How does an antibody hold a protein surface where acidic, basic and oily side chains lie side by side? The β-strands of Prp, a ribosomal processing cysteine protease from Tissierellia, pose this problem, since a charge that suits one neighbor may repel the next. Every structure and binding effect described here is computed, not measured.

The target sequence is: MTDIYIFKKKDLYYGFEMDGHADFSKENDILCASLSILSMNTPNSIEKICSIDSKDLNLEVRDGYLKMMIDIEKFDETKIRDIQTIIKTFEVGIISLKEVYNKYIEIYYKEV

The starting antibody Fv is: VH: EVQLVQSGGDLVQPGGSLRLSCAVSGFTISSYVMTWVRQAPGRGLEWVSLIKTSGGTNYADSVKGRFTISRDNSKNTLYLQMNSLRVEDTAVYYCARAESPEPYDRSFAYWGQGTLVTVSS VL: DIQMTQSPSALSASVGDRVTITCQASQDIFGELNWYQQKPGKAPKLLIYDADKLHTGVPSRFSGGGSGTDFTFTISSLQPEDIATYYCHQYFSRPLTFGQGTKVELK

The predicted pose of the binder on its target:
């Protein structure tokens, strides 16, 4: 079971947490690879495309676990918009995966 | 009334196994995040493991691969299976429940009474 | 792992004194911090959650504050029943980690 928490306040996305995605590597390589690239590409894209310092991502990465959390309100409007687009793109990808792998993915929303 | 009643503590030798039980009442165990926290004699609190409402599990690095958290929903009971026990695992073990049924809730408001596990030759 | 550092490790105070304990996280934890009280031989008791919210039934002399990496716990007027060890606890990310504890004693 992969648990995914998306952190929002009203319409602002702050980040996400994904836990349990490495546990499928022996049984479902496609799902494991899909979850890994969707999750890791998000902080990488924010850092590289939005020019956000890596320490501002508050990134925690461990085997089968990834959390990213951004203090969105400290950035200018252009950066906020770009970060929102990237996190929403992650959300779209995860929802699409859940439609195919519904037994293996749970998605939660938490107000921050 | 929410209650968590613990049992299964014992004296065991290094390399041994033990299963701790936490029988709960006043709530459905699968609706809340449940955790194990331990405290070595004279020491601080150390998180051991948790089981999420989804059934997903997390472990501290010090116990990963040796300990297994589980629940039996029909018996309303939380378990900690401890294998390959070490002297460093000697502690009072507490089970606890999150304050609310929110899947992300990690504010542990309800605690069992604790049970002593002693690992020594 | 997120390291939680409490200060001081122990303190002595008189009844009626204001007591302040600090907790520093090794990174921003977005206010995802609890404070627990533990008396000898007893399970921990949740006092403060989400850094500054008083848990139901906890006396108003207890309070929490802070943000980012720096958090405070305050007893506005120490009572004899407040003699205990106090722990901060972060739940921002796993592994969940506690501070090392602060023992509060009567002077």
């Amino acid at each position: 079971m992969t648990d995914i928490y998306i952190f929002k306040k009203k319409d602002l996305y702050y980040g996400f947490e994904m836990d349990g995605h490495a546990d499928f590597s022996k049984e479902n390589d496609i799902l494991c690879a899909s979850l890994s690239i969707l999750s890791m590409n998000t902080p990488n894209s924010i850092e590289k495309i939005c020019s956000i310092d890596s320490k501002d991502l508050n990134l925690e990465v461990r085997d089968g676990y990834l959390k990213m959390m951004i203090d969105i309100e400290k950035f200018d409007e252009t950066k906020i918009r770009d970060i929102q687009t990237i996190i929403k793109t992650f959300e779209v990808g995860i929802i699409s995966l859940k439609e195919v792998y519904n037994k293996y993915i749970e998605i939660y929303y938490k107000e921050v | 009334e929410v209650q968590l009643v613990q049992s299964g503590g014992d004296l065991v030798q290094p390399g041994g196994s033990l299963r701790l039980s936490c029988a709960v009442s006043g709530f459905t165990i699968s609706s809340y995040v449940m955790t194990w926290v331990r405290q070595a004699p004279g020491r601080g609190l150390e998180w051991v493991s948790l089981i999420k409402t989804s059934g997903g599990t997390n472990y501290a690095d010090s116990v990963k691969g040796r300990f297994t958290i589980s629940r039996d929903n029909s018996k309303n009971t939380l378990y900690l299976q401890m294998n390959s026990l070490r002297v460093e695992d000697t502690a009072v073990y507490y089970c606890a429940r999150a304050e609310s049924p929110e899947p992300y809730d990690r504010s542990f408001a309800y605690w069992g009474q604790g049970t002593l596990v002693t690992v020594s030759s | 792992d997120i390291q939680m550092t409490q200060s001081p490790s122990a303190l002595s105070a008189s009844v009626g004194d204001r007591v302040t304990i600090t907790c520093q996280a090794s990174q921003d934890i977005f206010g995802e911090l609890n404070w627990y009280q533990q008396k000898p031989g007893k399970a921990p008791k949740l006092l403060i959650y989400d850094a500054d919210k008083l848990h139901t039934g906890v006396p108003s002399r207890f309070s929490g504050g802070g943000s980012g990496t720096d958090f405070t716990f305050t007893i506005s007027s120490l009572q004899p029943e407040d003699i205990a060890t106090y722990y901060c606890h972060q739940y921002f990310s796993r592994p969940l980690t506690f501070g090392q504890g602060t023992k509060v004693e009567l002077k």

Numbering runs sequentially along each chain rather than by an antibody scheme. Binder residues are labeled VH or VL, and all others belong to the target. Each candidate is built on the best design so far, the incumbent, and compared with it.

The first candidate swaps VH arginine 106 to lysine and VL serine 93 to proline. The arginine, in CDR-H3, grazes Tyr5, while the serine, in CDR-L3, rests against Glu60 and Tyr65. From what the model says, the pair likely diminishes binding greatly. No reliable bound arrangement emerges. Proline may constrain the loop awkwardly, but either swap could be responsible.

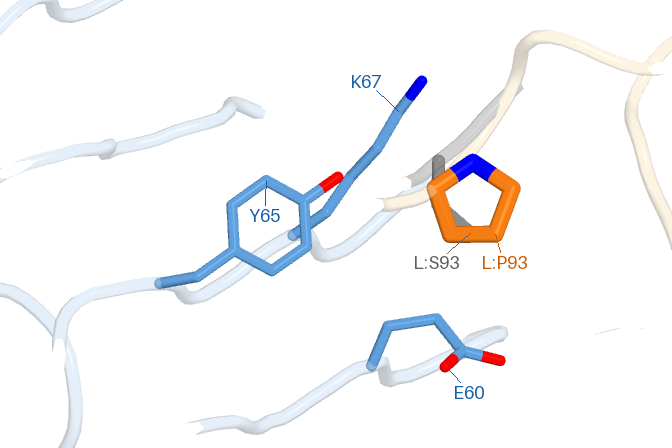
VL serine 93 to proline is overlaid on the earlier design's pose near Glu60, Tyr65 and Lys67, with the old side chain gray, the new one orange and target residues blue. Only one of the repeated predictions is pictured each time, with dashes for its possible hydrogen bonds; only those that persist from model to model count as bonds in the text.

Next come VH threonine 53 to arginine, in CDR-H2, and VL proline 95 to leucine, in CDR-L3. The old residues only brush Tyr108 and Arg62, respectively. This form is predicted to grip more tightly and becomes the incumbent. VH Arg53 finds no lasting partner, but VL Leu95 settles against Arg62. Hydrogen bonds appear from VL Ser93 and the VL Arg94 backbone to Glu60, and from the VH Pro103 backbone to Tyr5. Removing proline may let CDR-L3 seat better, though neither swap is tested alone.

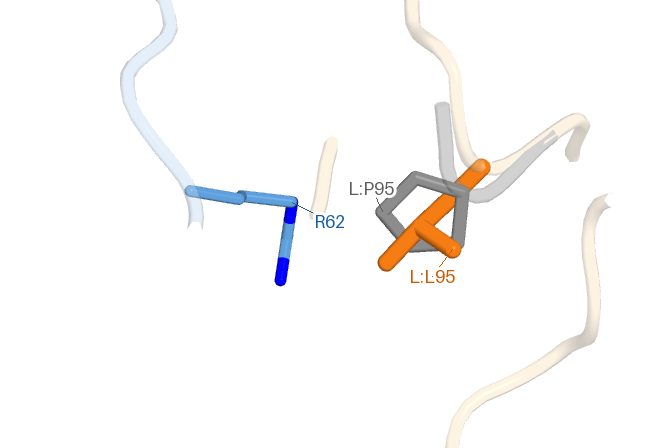
VL proline 95 to leucine is shown beside Arg62.

VL arginine 94 to serine replaces a residue that forms a salt bridge with Asp19, leans on Tyr65 and bonds to Glu60 through its backbone. Given this swap, the model would expect diminished binding. Serine hydrogen-bonds to Glu60 and Arg62 and still meets Tyr65, but the Asp19 bridge disappears, as does one between framework VL Asp1 and Arg62. Neutral hydrogen bonds apparently cannot repay the lost charge pairs.

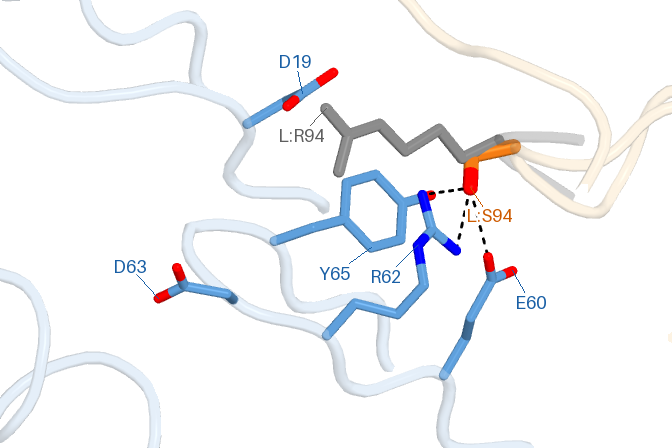
VL arginine 94 to serine is shown among Asp19, Glu60, Arg62 and Tyr65.

VH asparagine 58 to serine and VL serine 93 to glutamate alter the hydrogen-bond partners of Asp19 and Glu60, respectively. After both swaps, predicted affinity is far lower. VH Ser58 loses steady contact, and VL Glu93 pairs with Arg62 but presses against the like-charged Glu60. The missing bond and the repulsion may both contribute.

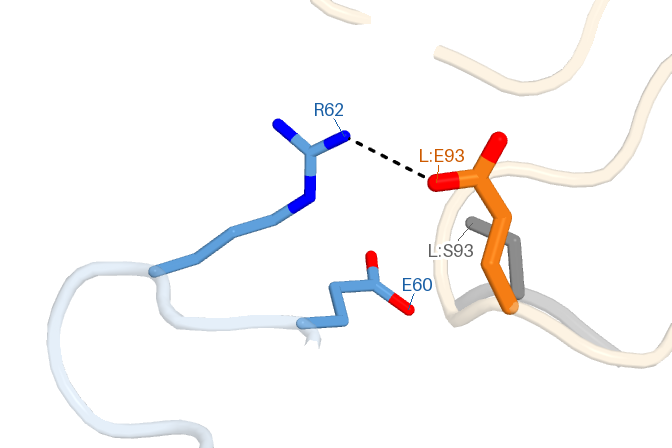
VL serine 93 to glutamate is shown with Glu60 and Arg62.

Another candidate combines VH lysine 52 to threonine with VL arginine 94 to phenylalanine. The lysine, in CDR-H2, bridges Asp3 and Asp19, and the arginine also pairs with Asp19. Bearing these swaps, the binder is modeled as binding much less strongly. Threonine scarcely reaches Asp3, while phenylalanine lies against Arg62 and Tyr65. The aspartates lose their positive partners, a likely source of the drop.

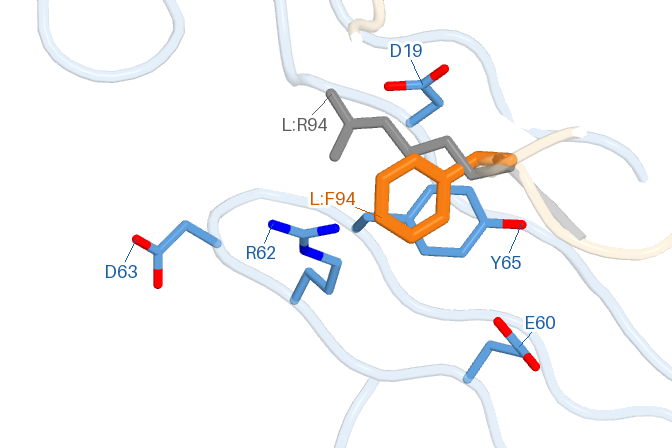
VL arginine 94 to phenylalanine is shown near Asp19, Arg62 and Tyr65.

VL phenylalanine 30 to tyrosine adds a hydroxyl to a CDR-L1 ring nestled against the target's Asn58, Met69, Ile70 and Asp71. The variant's predicted grip is looser than before. Tyrosine hydrogen-bonds to that asparagine and keeps Met69 but leaves Ile70 and Asp71, and the salt bridge from VL Glu32 to Lys67 is among the other losses. Accommodating the hydroxyl probably displaces the ring.

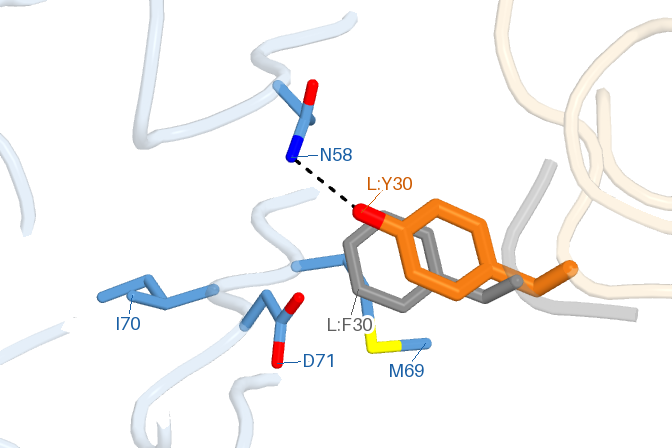
VL phenylalanine 30 to tyrosine is shown with the target's Asn58, Met69, Ile70 and Asp71.

VL phenylalanine 30 to alanine removes that ring, while VL arginine 94 to serine again removes a partner of Asp19. According to the model, the combination likely diminishes binding. Alanine hardly reaches Met69, and VL Phe92 loses it too. VL Ser94 bonds to Arg62 and Tyr65, which seems a poor return for the lost nonpolar contact and charge.

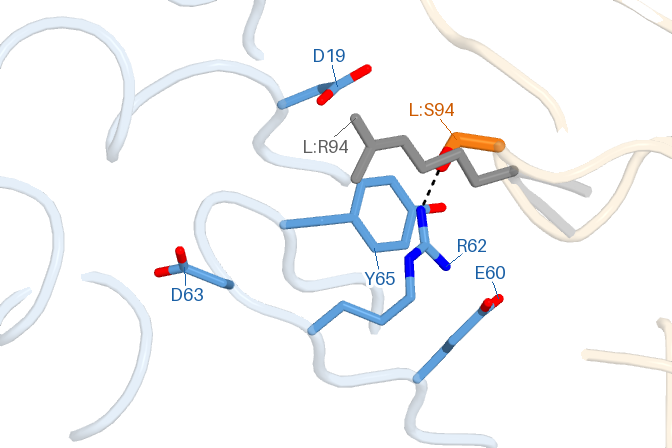
VL arginine 94 to serine is shown in this double swap with Asp19, Glu60, Arg62 and Tyr65.

In CDR-H3, VH tyrosine 104 to phenylalanine trims a ring that lies against Tyr5 and Lys110. The phenylalanine form is expected to grip less tightly. Both contacts survive, but the VH Pro103 backbone bond to Tyr5 goes. The tyrosine hydrogen-bonds to Glu17 and Lys67 in the starting design, so its hydroxyl may help position the loop, though those bonds are not evident in this incumbent.

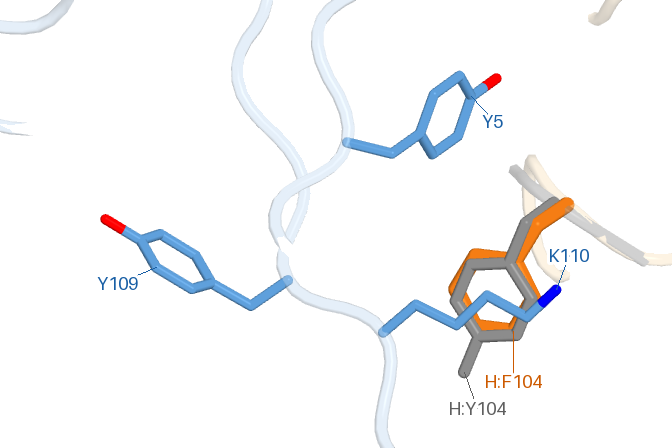
VH tyrosine 104 to phenylalanine is shown with Tyr5, Tyr109 and Lys110.

VH tyrosine 104 to tryptophan enlarges the same ring, and VL serine 93 to leucine replaces a hydrogen-bond partner of Glu60. Given the pair, the model would expect essentially unaltered binding, so the incumbent stays. Tryptophan extends its contacts to Tyr108 and Tyr109, and leucine lies against Glu60 and Tyr65. The added surface may offset lost polar contacts, including the VL Asp1 bridge to Arg62.

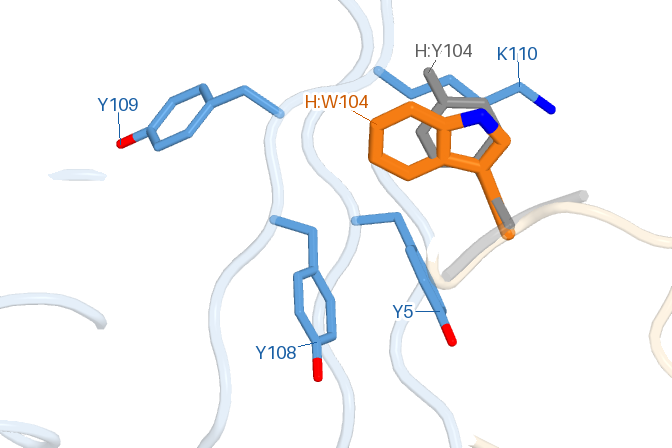
VH tyrosine 104 to tryptophan is shown with Tyr5, Tyr108, Tyr109 and Lys110.

VL leucine 95 to valine shortens the side chain resting on Arg62. After this swap, computed affinity is higher, and the candidate becomes the incumbent. Valine keeps the contact, and VL Arg94 now lies against Arg62 as well. The more compact branch plausibly lets the loop draw closer.

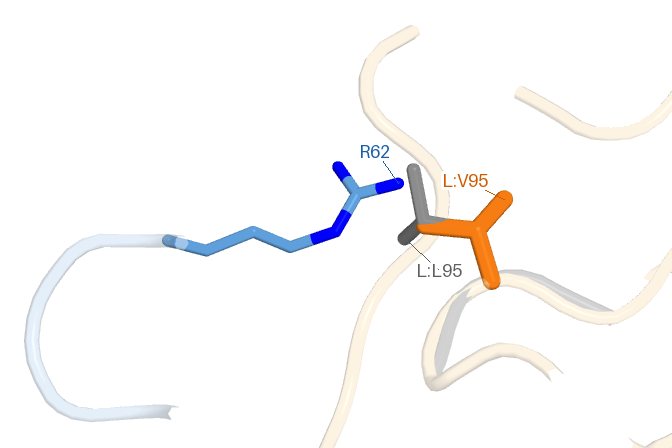
VL leucine 95 to valine is shown beside Arg62.

VH serine 100 to threonine changes a CDR-H3 residue with no persistent target contact. Bearing threonine, the binder is predicted to bind with about the same strength, and the incumbent remains. The new residue also stays clear of the target, so its extra methyl presumably has little to act on.

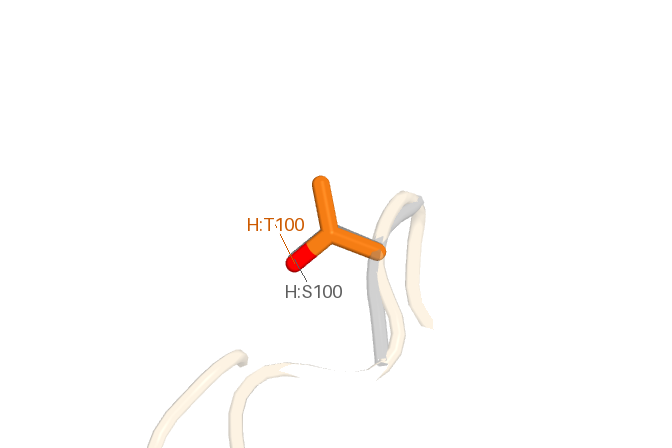
VH serine 100 to threonine is shown with no target residue near enough to draw.

VH lysine 52 to aspartate reverses the charge that bridges Asp3 and Asp19. This variant's modeled grip is far looser than before. Aspartate gains a hydrogen bond to His21 but loses the bridges and sits close to Asp3. Turning attraction into repulsion is the likely cause.

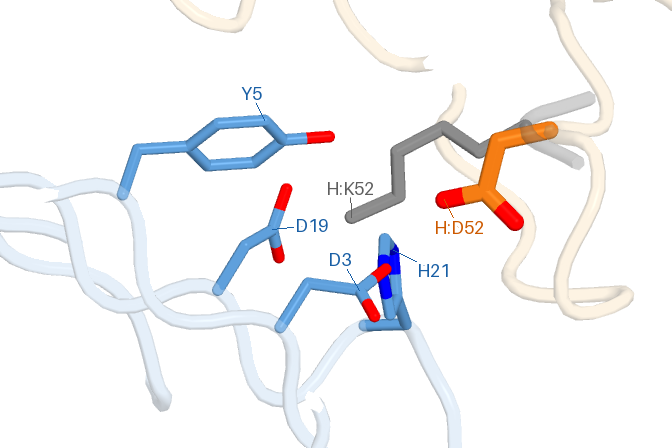
VH lysine 52 to aspartate is shown with Asp3, Tyr5, Asp19 and His21.

VH serine 54 to tyrosine replaces a hydrogen-bond partner of Asp3, and VL phenylalanine 30 to isoleucine replaces the ring spanning the target's Asn58 and Met69 to Asp71. From what the model says, these swaps likely weaken binding sharply. Tyrosine meets Tyr108 instead of Asp3, isoleucine misses Ile70 and Asp71, and VL Val95 leaves Arg62. Both chains seem to lose their fit, so the blame cannot be divided.

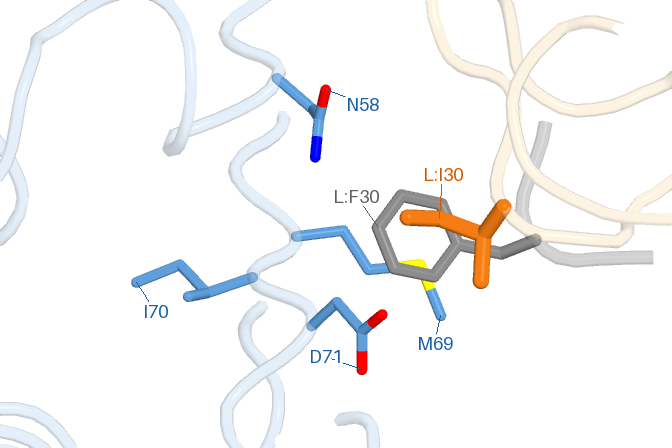
VL phenylalanine 30 to isoleucine is shown with the target's Asn58, Met69, Ile70 and Asp71.

Within CDR-L3, VL phenylalanine 92 to asparagine accompanies VL arginine 94 to histidine. The phenylalanine covers Lys67 and Met69, and the arginine pairs with Asp19. This form is predicted to grip far less tightly. Asparagine keeps a backbone bond to Lys67 but none of the ring's packing. Histidine touches Glu60, Arg62 and Tyr65 without bridging to Asp19. Losing nonpolar cover and a charge pair together probably explains the fall.

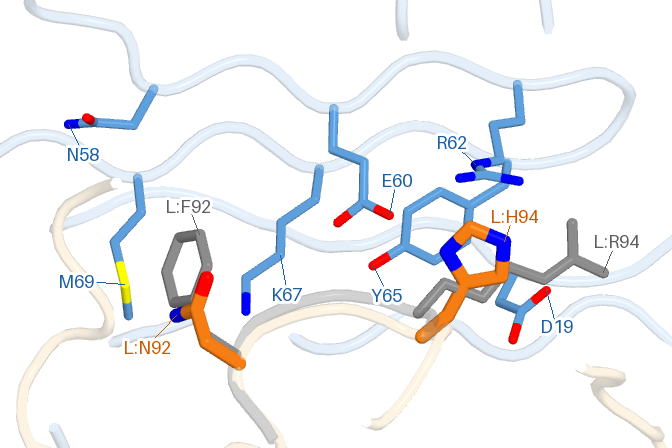
VL phenylalanine 92 to asparagine and VL arginine 94 to histidine are shown with Asp19, Glu60, Arg62, Tyr65, Lys67 and Met69.

VL glycine 31 to phenylalanine puts a ring at a CDR-L1 position that has no stable target contact. Given this swap, the model would expect diminished binding. The ring only skims Val112, while VH Pro103 loses its hold on Tyr5. In these surroundings, the added bulk seems to gain too little to cover the disturbance.

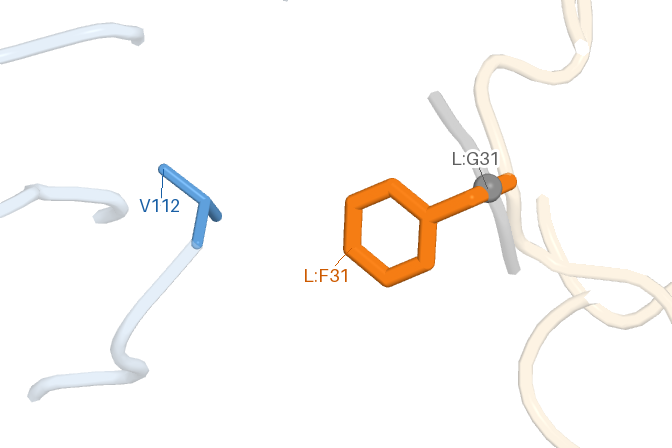
VL glycine 31 to phenylalanine is shown near Val112.

VL glycine 31 to phenylalanine is then paired with VL glutamate 32 to methionine. The glycine has no steady partner, while the glutamate forms a salt bridge with Lys67. After both swaps, predicted affinity is higher, making this the incumbent. The ring now rests on Val112, methionine meets Met69, and VH Tyr104 lies against Glu17, although VH Pro103 again loses Tyr5. Methionine may let the ring settle into a shared nonpolar patch that outweighs the lost bridge. Its effect without the ring is untested.

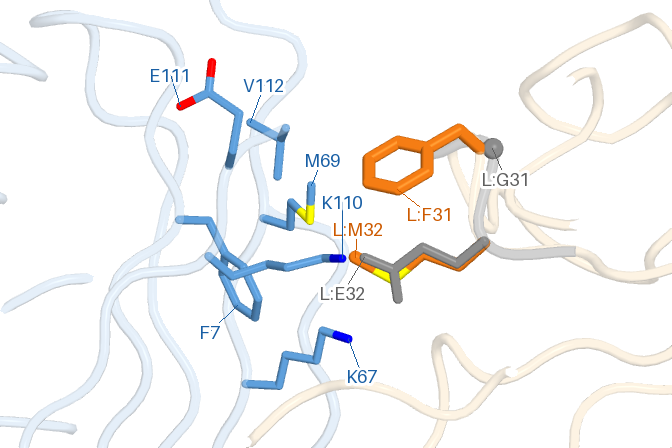
VL glycine 31 to phenylalanine and VL glutamate 32 to methionine are shown with Phe7, Lys67, Met69 and Val112.

VL serine 93 to glutamate, now on its own, replaces the hydroxyl that bonds to Glu60. Bearing this swap, the binder is expected to bind less strongly. Glutamate bridges to Arg62 and touches Tyr65 but sits near Glu60, and VL Arg94 loses its backbone bond to Glu60 and its contact with Arg62. Repulsion and the shifted loop apparently cost more than the new bridge earns.

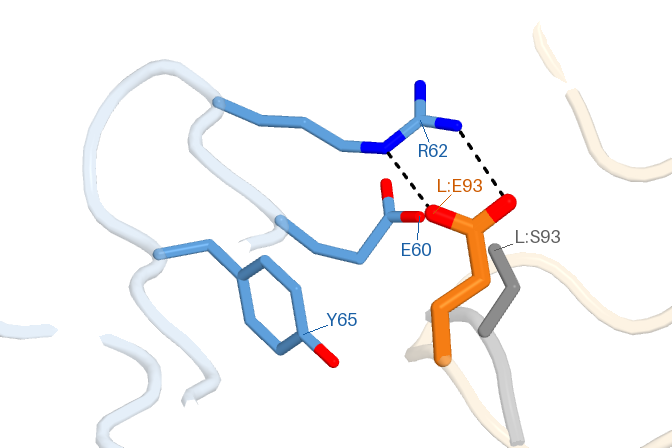
VL serine 93 to glutamate is shown with Glu60, Arg62 and Tyr65.

VH serine 54 to lysine and VL arginine 94 to glycine replace partners of Asp3 and Asp19, respectively. The variant's computed grip is much looser than before. Lysine lies against Glu106 rather than pairing with Asp3, and glycine makes only a backbone bond to Tyr65. Both aspartates lose a partner, and glycine may also slacken the loop.

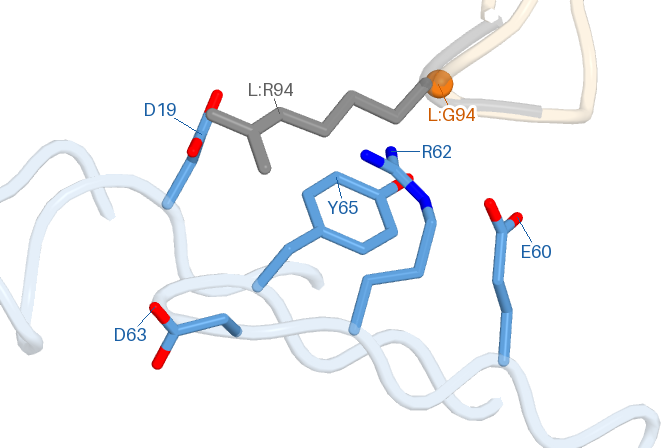
VL arginine 94 to glycine is shown among Asp19, Glu60, Arg62 and Tyr65.

The best design carries VH threonine 53 to arginine, VL glycine 31 to phenylalanine, VL glutamate 32 to methionine and VL proline 95 to valine. It is predicted to bind far better than the start, with a confidently modeled interface.

Its sequence is: VH: EVQLVQSGGDLVQPGGSLRLSCAVSGFTISSYVMTWVRQAPGRGLEWVSLIKRSGGTNYADSVKGRFTISRDNSKNTLYLQMNSLRVEDTAVYYCARAESPEPYDRSFAYWGQGTLVTVSS VL: DIQMTQSPSALSASVGDRVTITCQASQDIFFMLNWYQQKPGKAPKLLIYDADKLHTGVPSRFSGGGSGTDFTFTISSLQPEDIATYYCHQYFSRVLTFGQGTKVELK

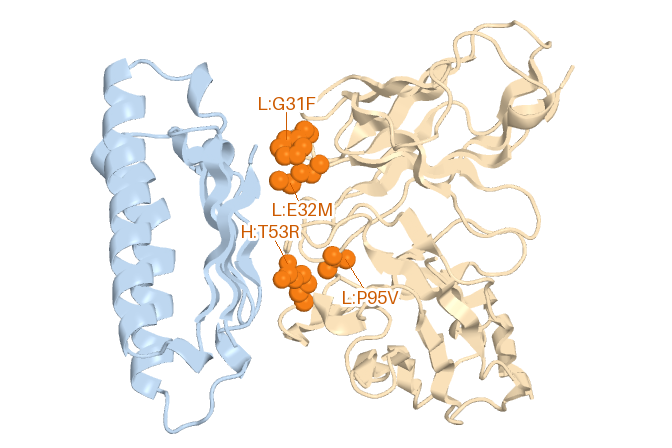
The final complex is shown with the target pale blue, the binder pale orange and the side chains that differ from the start as orange spheres.

The predictions favor positive charge at VH Lys52, facing Asp3 and Asp19, and at VL Arg94, facing Asp19. Small hydrogen-bonding residues at VH Ser54 and VH Asn58 support those pairs, though both are changed only alongside other swaps. VH Tyr104 supplies a ring for Tyr5, Phe7 and Lys110 and a hydroxyl for Glu17 and Lys67.

Around Met69 and Val112, the model prefers nonpolar side chains: VL Phe30, VL Phe92, and VL Phe31 together with VL Met32. Near Glu60 and Arg62, it favors an uncharged residue such as VL Ser93 and the compact branch of VL Val95. It disfavors acids beside Asp3 or Glu60, loss of the salt bridges to the aspartates, a hydroxyl on VL Phe30, and a ring at VL position 31 while the neighboring glutamate remains.